User: The target is dolichyl-phosphate beta-glucosyltransferase from Acidobacteriota.

Target sequence: MHSPRLSVVIPAFNEAGRLPQTLERIAAYLTAKAELLPAEVVVVNDGSTDATAAVASAWQPPPGLSLVLHSLPQNRGKGAAVRAGLALASGELVLITDADLATPIEELEKLLPYANAVACGSRAVDRRLIFKKQPFLRDRLGRAFNVALRLLGLTQLRDTQCGFKLLPGALARELSAELTFDGFIYDVELLTRAQRRGFAVVEVPVRWAHVEASRVKPLRDGLAMLADALRLRLKLWREGPKACRKGEKRG

Starting nanobody: QVQLVESGGGLAKPGGSLRLSCVATGTISSIHSMGWYRQAPGKDRELVAEILSSGRTRYADSVKGRFTISRDDAKNAVYLQMSDLKSEDTAVYYCNIWLVRRRGLTIGMDEYWGQGTRVTVSS

This is the structural model for those sequences.
């Protein structure tokens, strides 16, 4: 049994309408990239109430690709779905990406040079690559939140919240056992824990478009994220420093 | 200090060709990508072509098959061979480079731009 070269982890909640197109585009891209094959697509259904699981299971991957479908019994949040997906991903490399393709799959080629690190797509480094703007208040609140994270010492990145990340498979599996947050702060936890293990984190400018997520409540979600950021800071403080040596830096 | 110097712009007739050059000088760290953007009067700056450190290229749909981007790593240079020029290609063309900036275990990117070179395709 040979391990896949790449696992594509897709957390999905109520994505029945978008997921078939997303799978088609991922398949078209990956089948053109022999160096990334064999690949697996790991769809984690986060307790959807629509036909998300059914449309995922109906997908017939082309040669070179396989499907892993895992359903959580109820909606627990993107962090929970990602954590489950990382545990199931067997690839040498793992790509986390959203079901809505807010970041096009073709942007993966920009991350590949940094595959020995955690390479994060970033909306903030080159905002001209944003081809669908988000609402003004949400953009302002997101920037304010990122400042709060920097003041808490949780990140030095301009954008920790983009859902497009590439990391080594072994690291992904180790992180799946350590990640504890189910909500939107999971990105920060993932990056912070990777750095504590000695892995570099690379912020790479990628194309991005806002996709309306009507379930998000800016003020209420912002306060919950801040509370979770404080809990994460305290949790890391209680665990104490743990330095892990990192391999060669990518230049 | 990083500086980008563009050359090769000018006047062309429809169907003609031009070759743009851009040379990066100064302290050049690892290159993430190099590219060309253009800005027509009254329009936003748009990507024309991009070449990654891997050698992979990407082109705007409007220029596919007509323009070719290439790089010379020994000279820290990027080139844009423009063929089958159309009046719609009239714009100021800007060289762009993204350099890797390392700060401990956090790696970012810094963007540098050239001053621009004008391409005019008259018909």
């Amino acid at each position: 049994m040979h391990s896949p070269r790449l696992s594509v982890v897709i957390p999905a909640f109520n994505e029945a309408g978008r997921l078939p197109q997303t799978l088609e585009r991922i398949a078209a891209y990956l089948t053109a990239k022999a160096e990334l094959l064999p690949a697996e697509v790991v769809v984690v259904n986060d307790g959807s109430t629509d036909a998300t699981a059914a449309v995922a299971s109906a997908w017939q991957p082309p040669p070179g690709l396989s499907l892993v479908l895992h359903s959580l019994p109820q909606n627990r949040g993107k962090g929970a779905a990602v954590r489950a997906g990382l545990a199931l991903a067997s690839g040498e490399l793992v790509l986390i990406t959203d079901a809505d393709l807010a970041t096009p799959i073709e942007e993966l080629e920009k991350l590949l040079p940094y595959a020995n690190a955690v390479a994060c797509g970033s909306r903030a480094v080159d905002r001209r690559l944003i081809f669908k703007k988000q609402p003004f208040l949400r953009d302002r609140l997101g920037r304010a939140f990122n400042v709060a994270l920097r003041l808490l010492g949780l990140t030095q990145l301009r954008d920790t919240q983009c859902g497009f990340k590439l990391l080594p498979g072994a690291l992904a599996r180790e992180l799946s056992a350590e990640l504890t947050f189910d909500g939107f702060i999971y990105d920060v936890e993932l990056l912070t824990r990777a750095q504590r293990r000695g892995f570099a984190v690379v912020e790479v400018p990628v194309r991005w478009a806002h996709v309306e997520a009507s379930r998000v409540k800016p003020l209420r979600d912002g306060l919950a994220m801040l509370a979770d950021a404080l809990r994460l800071r305290l949790k890391l403080w209680r665990e104490g420093p743990k330095a892990c040596r990192k391999g060669e830096k990518r230049g | 200090q990083v500086q980008l110097v563009e050359s090769g712009g000018g006047l062309a007739k429809p169907g003609g060709s031009l070759r743009l050059s851009c040379v990066a000088t100064g302290t050049i760290s690892s290159i993430h990508s190099m590219g060309w953007y253009r800005q027509a009067p009254g329009k936003d700056r748009e990507l024309v072509a991009e070449i990654l450190s891997s050698g992979r290229t990407r082109y705007a749909d409007s220029v596919k098959g007509r323009f070719t981007i290439s790089r010379d790593d020994a000279k820290n240079a990027v080139y844009l061979q423009m063929s089958d020029l159309k009046s719609e290609d009239t714009a100021v063309y800007y060289c762009n480079i993204w350099l890797v900036r390392r700060r401990g275990l956090t790696i970012g990117m810094d963007e540098y731009w050239g001053q621009g070179t004008r391409v005019t395709v008259s018909s």

Advisor: None of these binders has been made or tested, so every structure and binding effect is a prediction.

User: Numbering sequentially along each chain, what do Leu52Tyr and Arg58Phe do in the nanobody's CDR2?

Advisor: Predicted affinity is about the same, so the starting design remains the current lead. Tyr52 gains a hydrogen bond to the target's Lys110 but loses leucine's contact with Glu109. Phe58 makes no lasting contact, giving up arginine's salt bridge to the target's Glu107 while removing a positive charge near Lys110 and Arg207. These gains and losses may cancel.

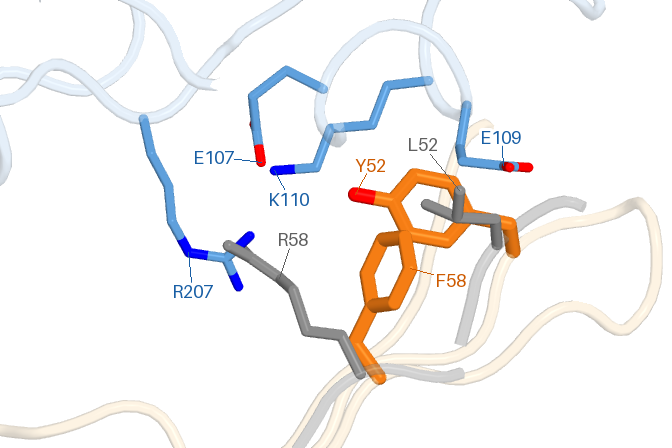
Arg58Phe and Leu52Tyr near the target's Glu107, Glu109, Lys110 and Arg207, with old side chains gray, new ones orange and target residues blue. Throughout, dashed lines are the polar contacts of just the one model drawn; the discussion ignores those that don't recur across predictions.

User: What about Arg58Phe with Ile107Val in CDR3?

Advisor: Predicted affinity is higher, and this mutant becomes the current lead. Here Phe58 rests against the target's helix at Glu109 and Lys110, and the binder's Glu50 gains a salt bridge to that lysine. Val107 loses contact with the target's Ala200 but keeps the backbone hydrogen bonds to Val201 and Glu203. Less positive charge beside Lys110 plausibly helps, though neither change is isolated.

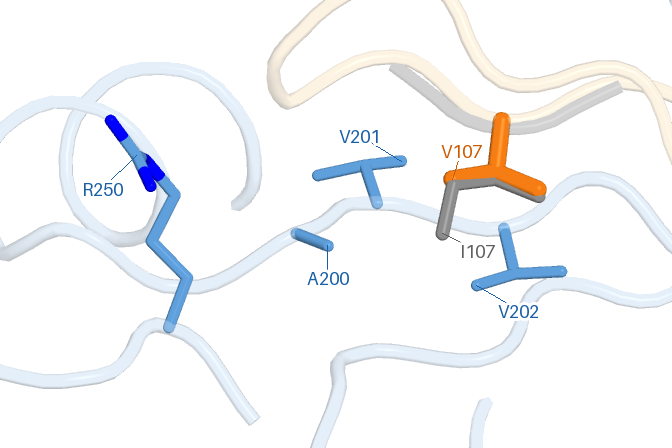
Ile107Val beside the target's Ala200, Val201 and Val202.

User: How does a mutant with His32Tyr in CDR1 and Trp98Phe and Leu105Gly in CDR3 fare?

Advisor: Its predicted affinity is far lower, and no reliable binding arrangement emerges. In the current lead, His32 hydrogen-bonds to the target's Tyr114, Trp98 touches Pro205, and Leu105 lies against Gln195, Gly198 and Ala200. Glycine removes that last side chain and may loosen the loop, but any of the three changes could contribute.

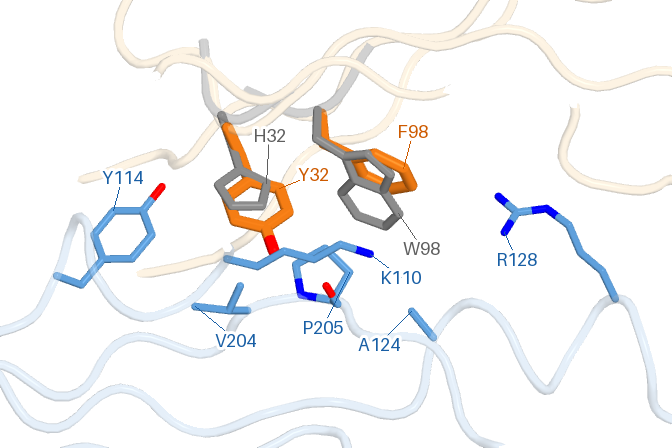
His32Tyr and Trp98Phe laid onto the current lead's pose, near the target's Lys110, Tyr114 and Pro205.

User: And Leu52Val with Glu111Ser in CDR3?

Advisor: Predicted affinity hardly moves, and the current lead stays. Val52 still touches the target's Lys110, though not Glu109. Ser111 only grazes Asp126 and Arg128 on the target, losing the salt bridge to the latter, which suggests that this charge pair is dispensable.

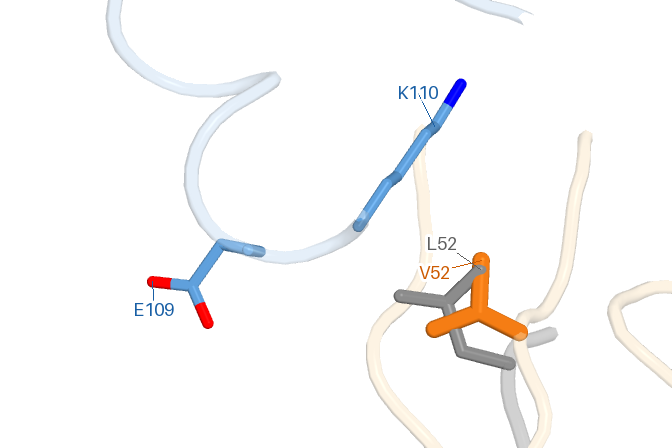
Leu52Val beside the target's Glu109 and Lys110.

User: What happens with Arg56Ser in CDR2, plus Leu105Ile and Gly108Phe in CDR3?

Advisor: The mutant has lower predicted affinity. Ser56 replaces a salt bridge to the target's Glu109 with a hydrogen bond, and Phe108 just brushes the surface. Ile105 keeps a backbone bond to the target's Val201 but loses the one to Gln195, along with contact with Gly198 and Ala200. Branching next to the backbone may fit poorly here, outweighing a new hydrogen bond from the binder's Met109 to the target's Arg158.

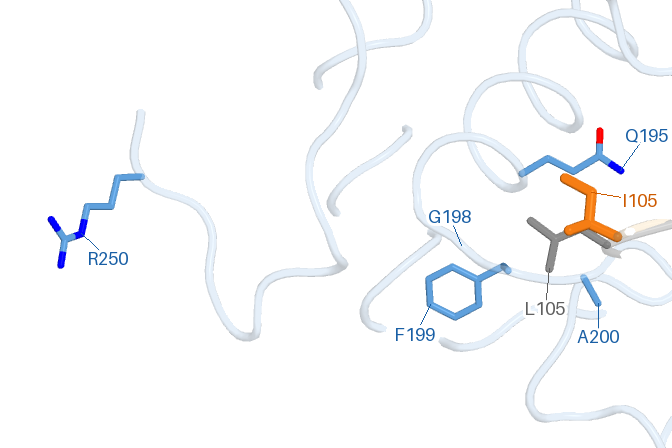
Leu105Ile near the target's Gln195, Gly198 and Ala200.

User: How about Leu52Phe, Phe58Tyr and, in CDR3, Val100Ile?

Advisor: Together they give lower predicted affinity. Phe52 retains only the target's Lys110, Tyr58 has no stable contact, and Ile100 skims Tyr114 as valine does. The binder's His32 and Glu50 also lose their contacts with Lys110, so the bulkier CDR2 may sit less well around that lysine.

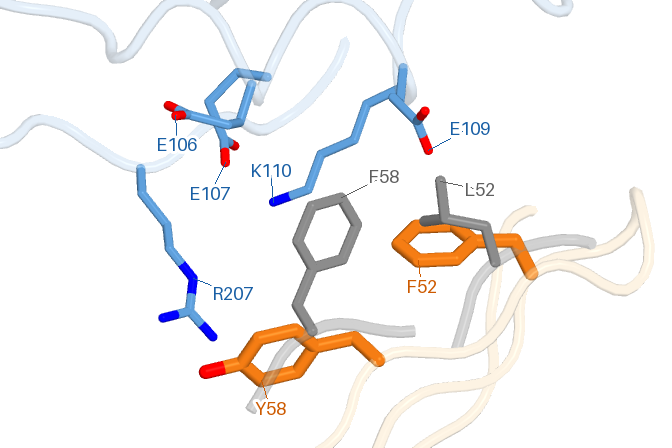
Phe58Tyr and Leu52Phe near the target's Glu109, Lys110 and Arg207.

User: What do the neighboring changes Leu105Pro and Thr106Ser do?

Advisor: Predicted affinity is much lower, with no dependable model of the complex. In the current lead, Leu105 makes backbone hydrogen bonds to the target's Gln195 and Val201, and Thr106 also bonds to Gln195. Proline lacks an amide hydrogen and restricts the backbone, so it could disrupt this pairing. Serine keeps the hydroxyl, but its own effect is unknown.

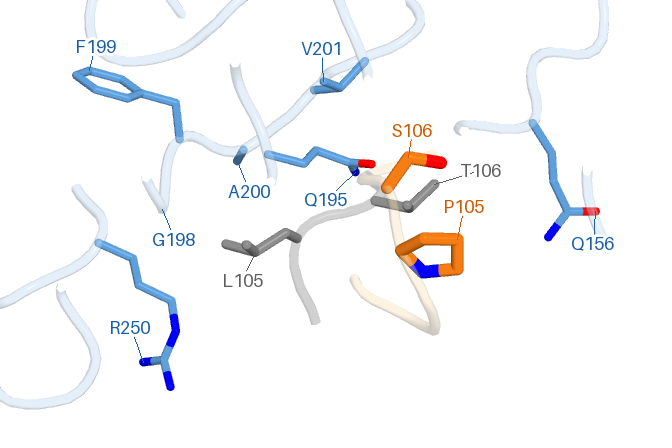
Leu105Pro and Thr106Ser laid onto the current lead's pose, near the target's Gln156, Gln195 and Val201.

User: And Thr106Ser with Leu52Gly and Val107Asp?

Advisor: This mutant's predicted affinity is far lower, and its placement on the target is uncertain. Glycine removes the side chain that meets the target's Glu109 and Lys110. Aspartate would put a charge against the target's hydrophobic Val202 and close to Glu203, a plausible penalty that cannot be separated from the other changes.

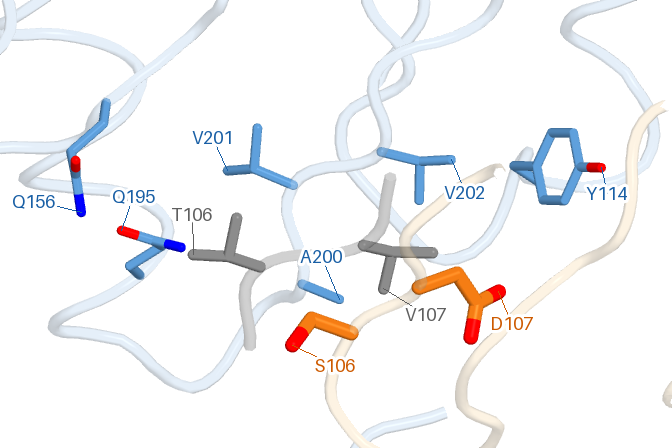
Val107Asp and Thr106Ser laid onto the current lead's pose, near the target's Gln195, Ala200 and Val202.

User: What comes of Arg56Tyr, Val107Ile and Gly108Leu?

Advisor: Predicted affinity is higher, and all three carry forward into the current lead. Tyr56 leans on the target's Glu109 without a salt bridge, and removes a positive charge near Lys33. Ile107 regains the target's Ala200, while Leu108 lightly touches Gln156, Leu157 and Glu203. The binder's Thr106 adds a hydrogen bond to Gln156, although Phe58 loses contact with the target's Glu109. A snugger CDR3 and less repulsion may both help.

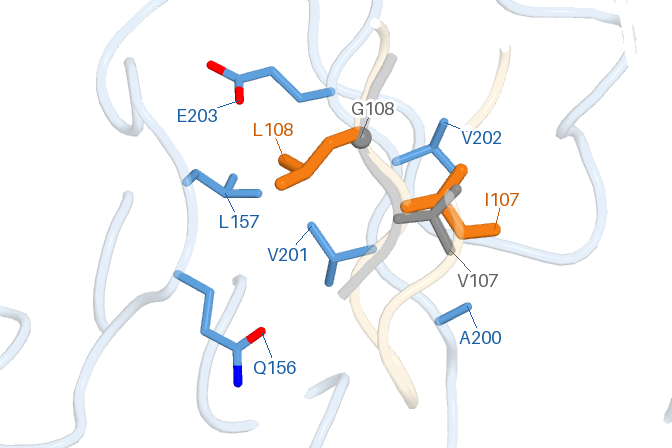
Val107Ile and Gly108Leu near the target's Gln156, Ala200, Val202 and Glu203.

User: From there, what about His32Ile, Tyr56Arg and Leu105Thr?

Advisor: The result is much lower predicted affinity and no trustworthy pose. Isoleucine cannot reproduce histidine's hydrogen bond to the target's Tyr114, and threonine is shorter and more polar than the leucine lying against Gly198 and Ala200. Arg56 is present in earlier leads, making it a less likely cause of so large a drop.

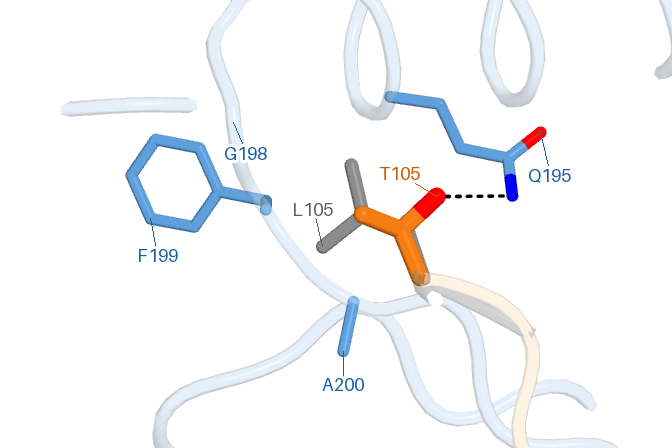
Leu105Thr near the target's Gln195, Gly198 and Ala200.

User: And Tyr56Arg with Leu105Asn?

Advisor: Predicted affinity is far lower here too. Arg56 restores the salt bridge to the target's Glu109, along with the like charge near Lys33. Asn105 keeps both backbone bonds and adds a hydrogen bond to the backbone of the target's Phe199, but no longer nestles against Gln195 and Gly198. The binder's His32 also loses its packing against Tyr114. An extra polar bond seems a poor substitute for leucine's fit.

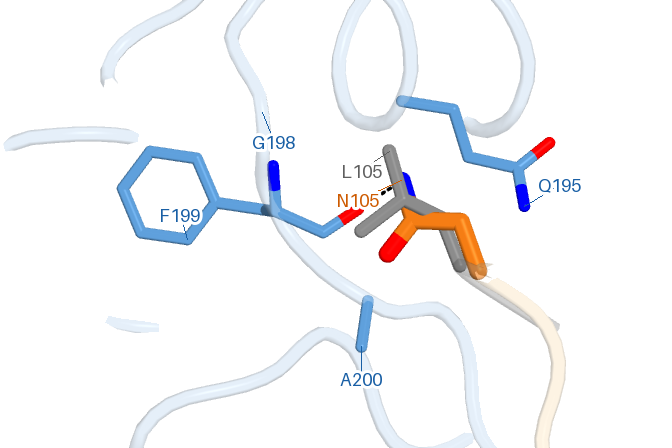
Leu105Asn near the target's Gln195, Gly198, Phe199 and Ala200.

User: How do Tyr56Leu and Leu105Val compare with the current lead?

Advisor: They leave predicted affinity much lower. Leu56 still touches the target's Glu109, and the binder's Phe58 regains that contact. Val105, however, loses the target's Gly198 and Ala200 and the backbone bond to Gln195, just as isoleucine does. Hydrophobicity alone appears insufficient at this position.

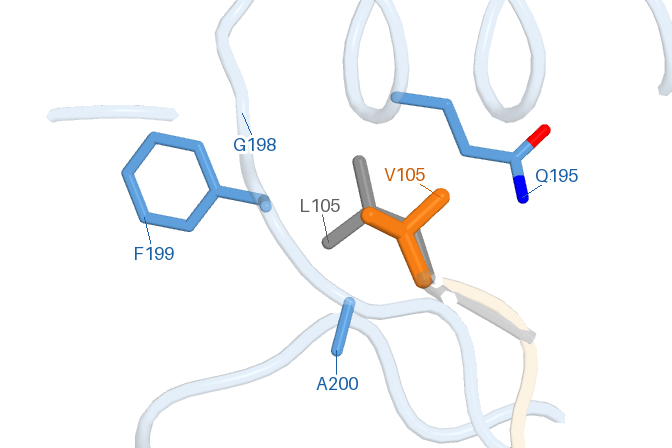
Leu105Val beside the target's Gln195, Gly198 and Ala200.

User: What is the effect of Leu52Val with Leu108Tyr?

Advisor: Predicted affinity is essentially unchanged, so neither is kept. Val52 again holds on to the target's Lys110 alone, and Tyr108 only skims Arg158 and Glu203. The binder's Thr106 loses its contacts with the target's Gln156, which suggests that they matter little.

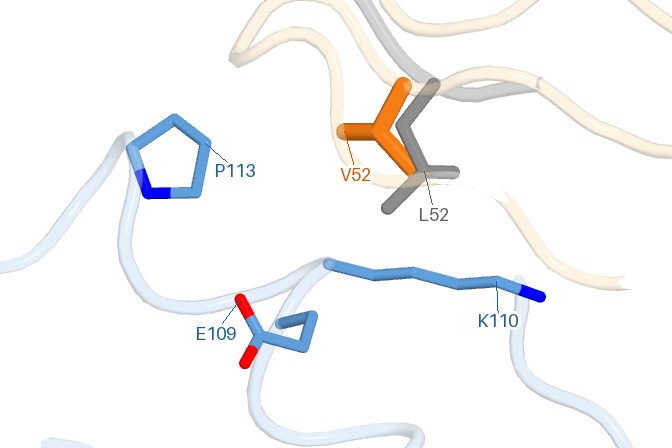
Leu52Val near the target's Glu109, Lys110 and Pro113.

User: What about Glu50Thr in CDR2 with Trp98Phe?

Advisor: For this pair, predicted affinity is far lower. Thr50 loses the salt bridge to the target's Lys110 and makes no lasting contact. Phe98 keeps tryptophan's contacts with the target's Val125 and Pro205 and adds Asp126, to which the binder's Tyr37 now hydrogen-bonds. The missing charge pair is the clearest loss, though a cost from Phe98 cannot be excluded.

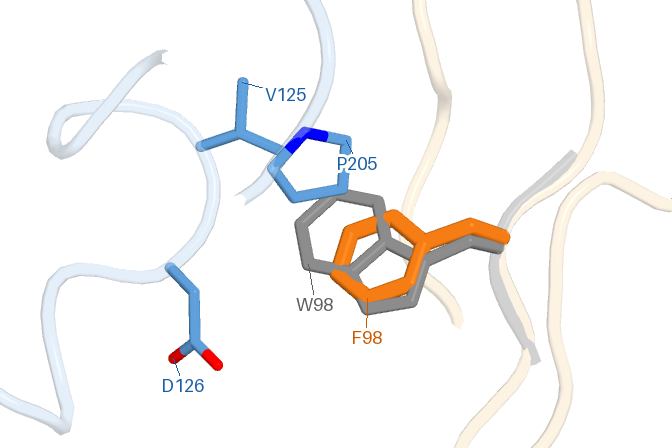
Trp98Phe beside the target's Val125, Asp126 and Pro205.

User: And His32Phe, Leu105Asn and, also in CDR3, Met109Leu?

Advisor: Predicted affinity comes out much lower. Phe32 reaches the target's Val204 and Pro205 but cannot hydrogen-bond to Tyr114. Asn105 keeps its backbone bonds without leucine's packing. Leu109 retains only the target's Pro205, where methionine also spans Tyr114 and Val204. Each change gives something up, so the cost may be shared.

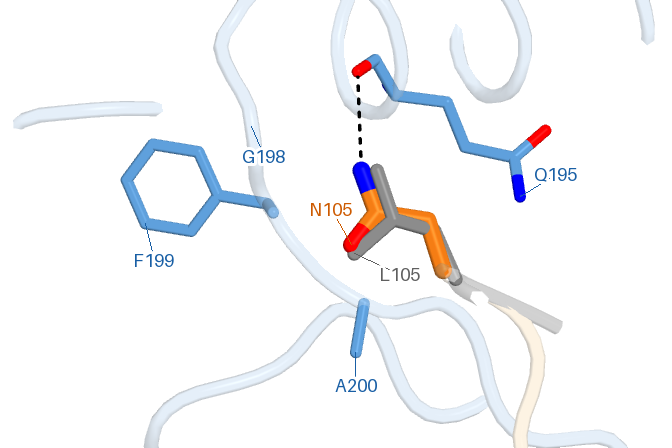
Leu105Asn near the target's Gln195, Gly198 and Ala200.

User: What do Phe58Trp and Trp98Leu do?

Advisor: Predicted affinity stays about level, and the current lead is retained. Trp58 lies against the target's Arg207, whereas phenylalanine meets Glu106 and Lys110. Leu98 keeps the target's Pro205 but loses Val125. Unless the two effects offset each other, position 98 does not need a large ring.

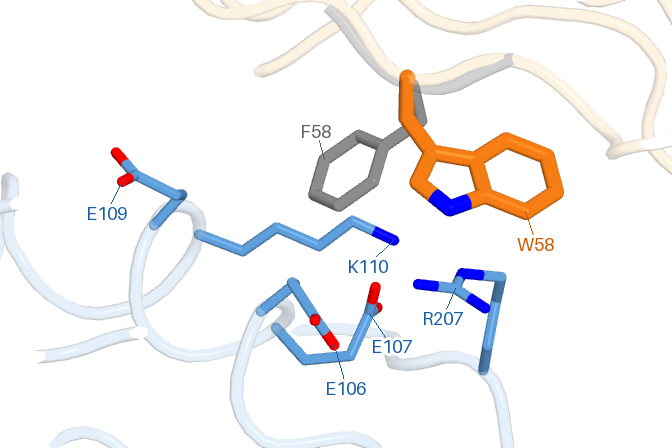
Phe58Trp near the target's Glu106, Lys110 and Arg207.

User: How about Thr57Ala in CDR2 with Ile107Phe?

Advisor: This mutant has higher predicted affinity and becomes the current lead. Neither threonine nor alanine at 57 makes a lasting target contact. Phe107, like isoleucine, rests on the target's Ala200 and Val202 and keeps the backbone bonds to Val201 and Glu203. The ring may cover that patch better, but the unchanged contacts do not explain the gain.

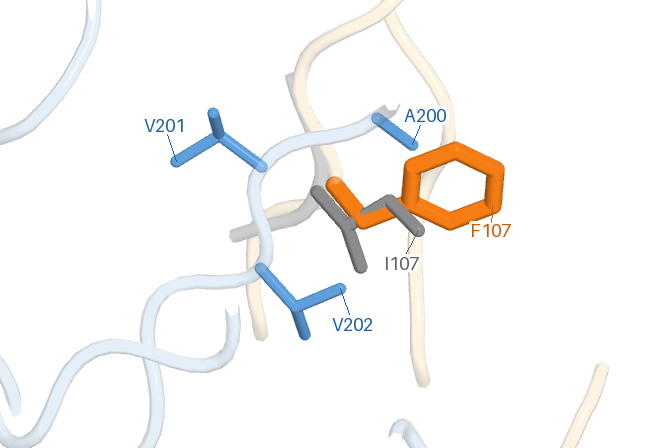
Ile107Phe beside the target's Ala200, Val201 and Val202.

User: Which design is best overall?

Advisor: That last mutant, with Arg56Tyr, Thr57Ala, Arg58Phe, Ile107Phe and Gly108Leu relative to the start. Its predicted affinity is far higher than the starting design's, and its interface is modelled with confidence.

Final nanobody: QVQLVESGGGLAKPGGSLRLSCVATGTISSIHSMGWYRQAPGKDRELVAEILSSGYAFYADSVKGRFTISRDDAKNAVYLQMSDLKSEDTAVYYCNIWLVRRRGLTFLMDEYWGQGTRVTVSS

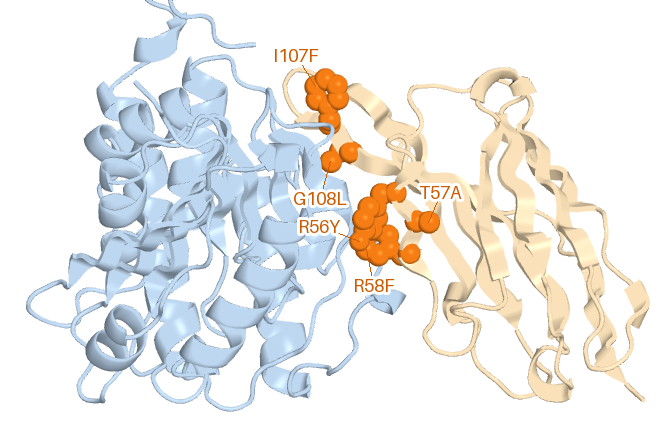
The whole final complex, with the target pale blue, the binder pale orange and side chains that differ from the start as orange spheres.

User: What does this target want from a binder?

Advisor: The predictions favor a CDR3 whose positions 105 and 107 pair through their backbones with the target's strand at Val201 and Glu203. Leucine is preferred at 105, against the target's Gln195, Gly198 and Ala200: every mutant replacing it has lower predicted affinity, though each carries other changes. Position 107 suits a hydrophobic side chain, with phenylalanine in the best design. That design also keeps Thr106 bonded to the target's Gln195, and His32 and Met109 against Tyr114.

Beside the target's Glu109 and Lys110, the predictions favor uncharged aromatics at 56 and 58 and leucine or valine at 52. Glu50 looks worth keeping, although its salt bridge to Lys110 is absent from the final model. Positions 108 and 111 appear more forgiving.

The changes to avoid, judging from these combined mutants, are glycine, proline, polar or beta-branched residues at 105, a negative charge at 107, and replacement of His32 or Glu50.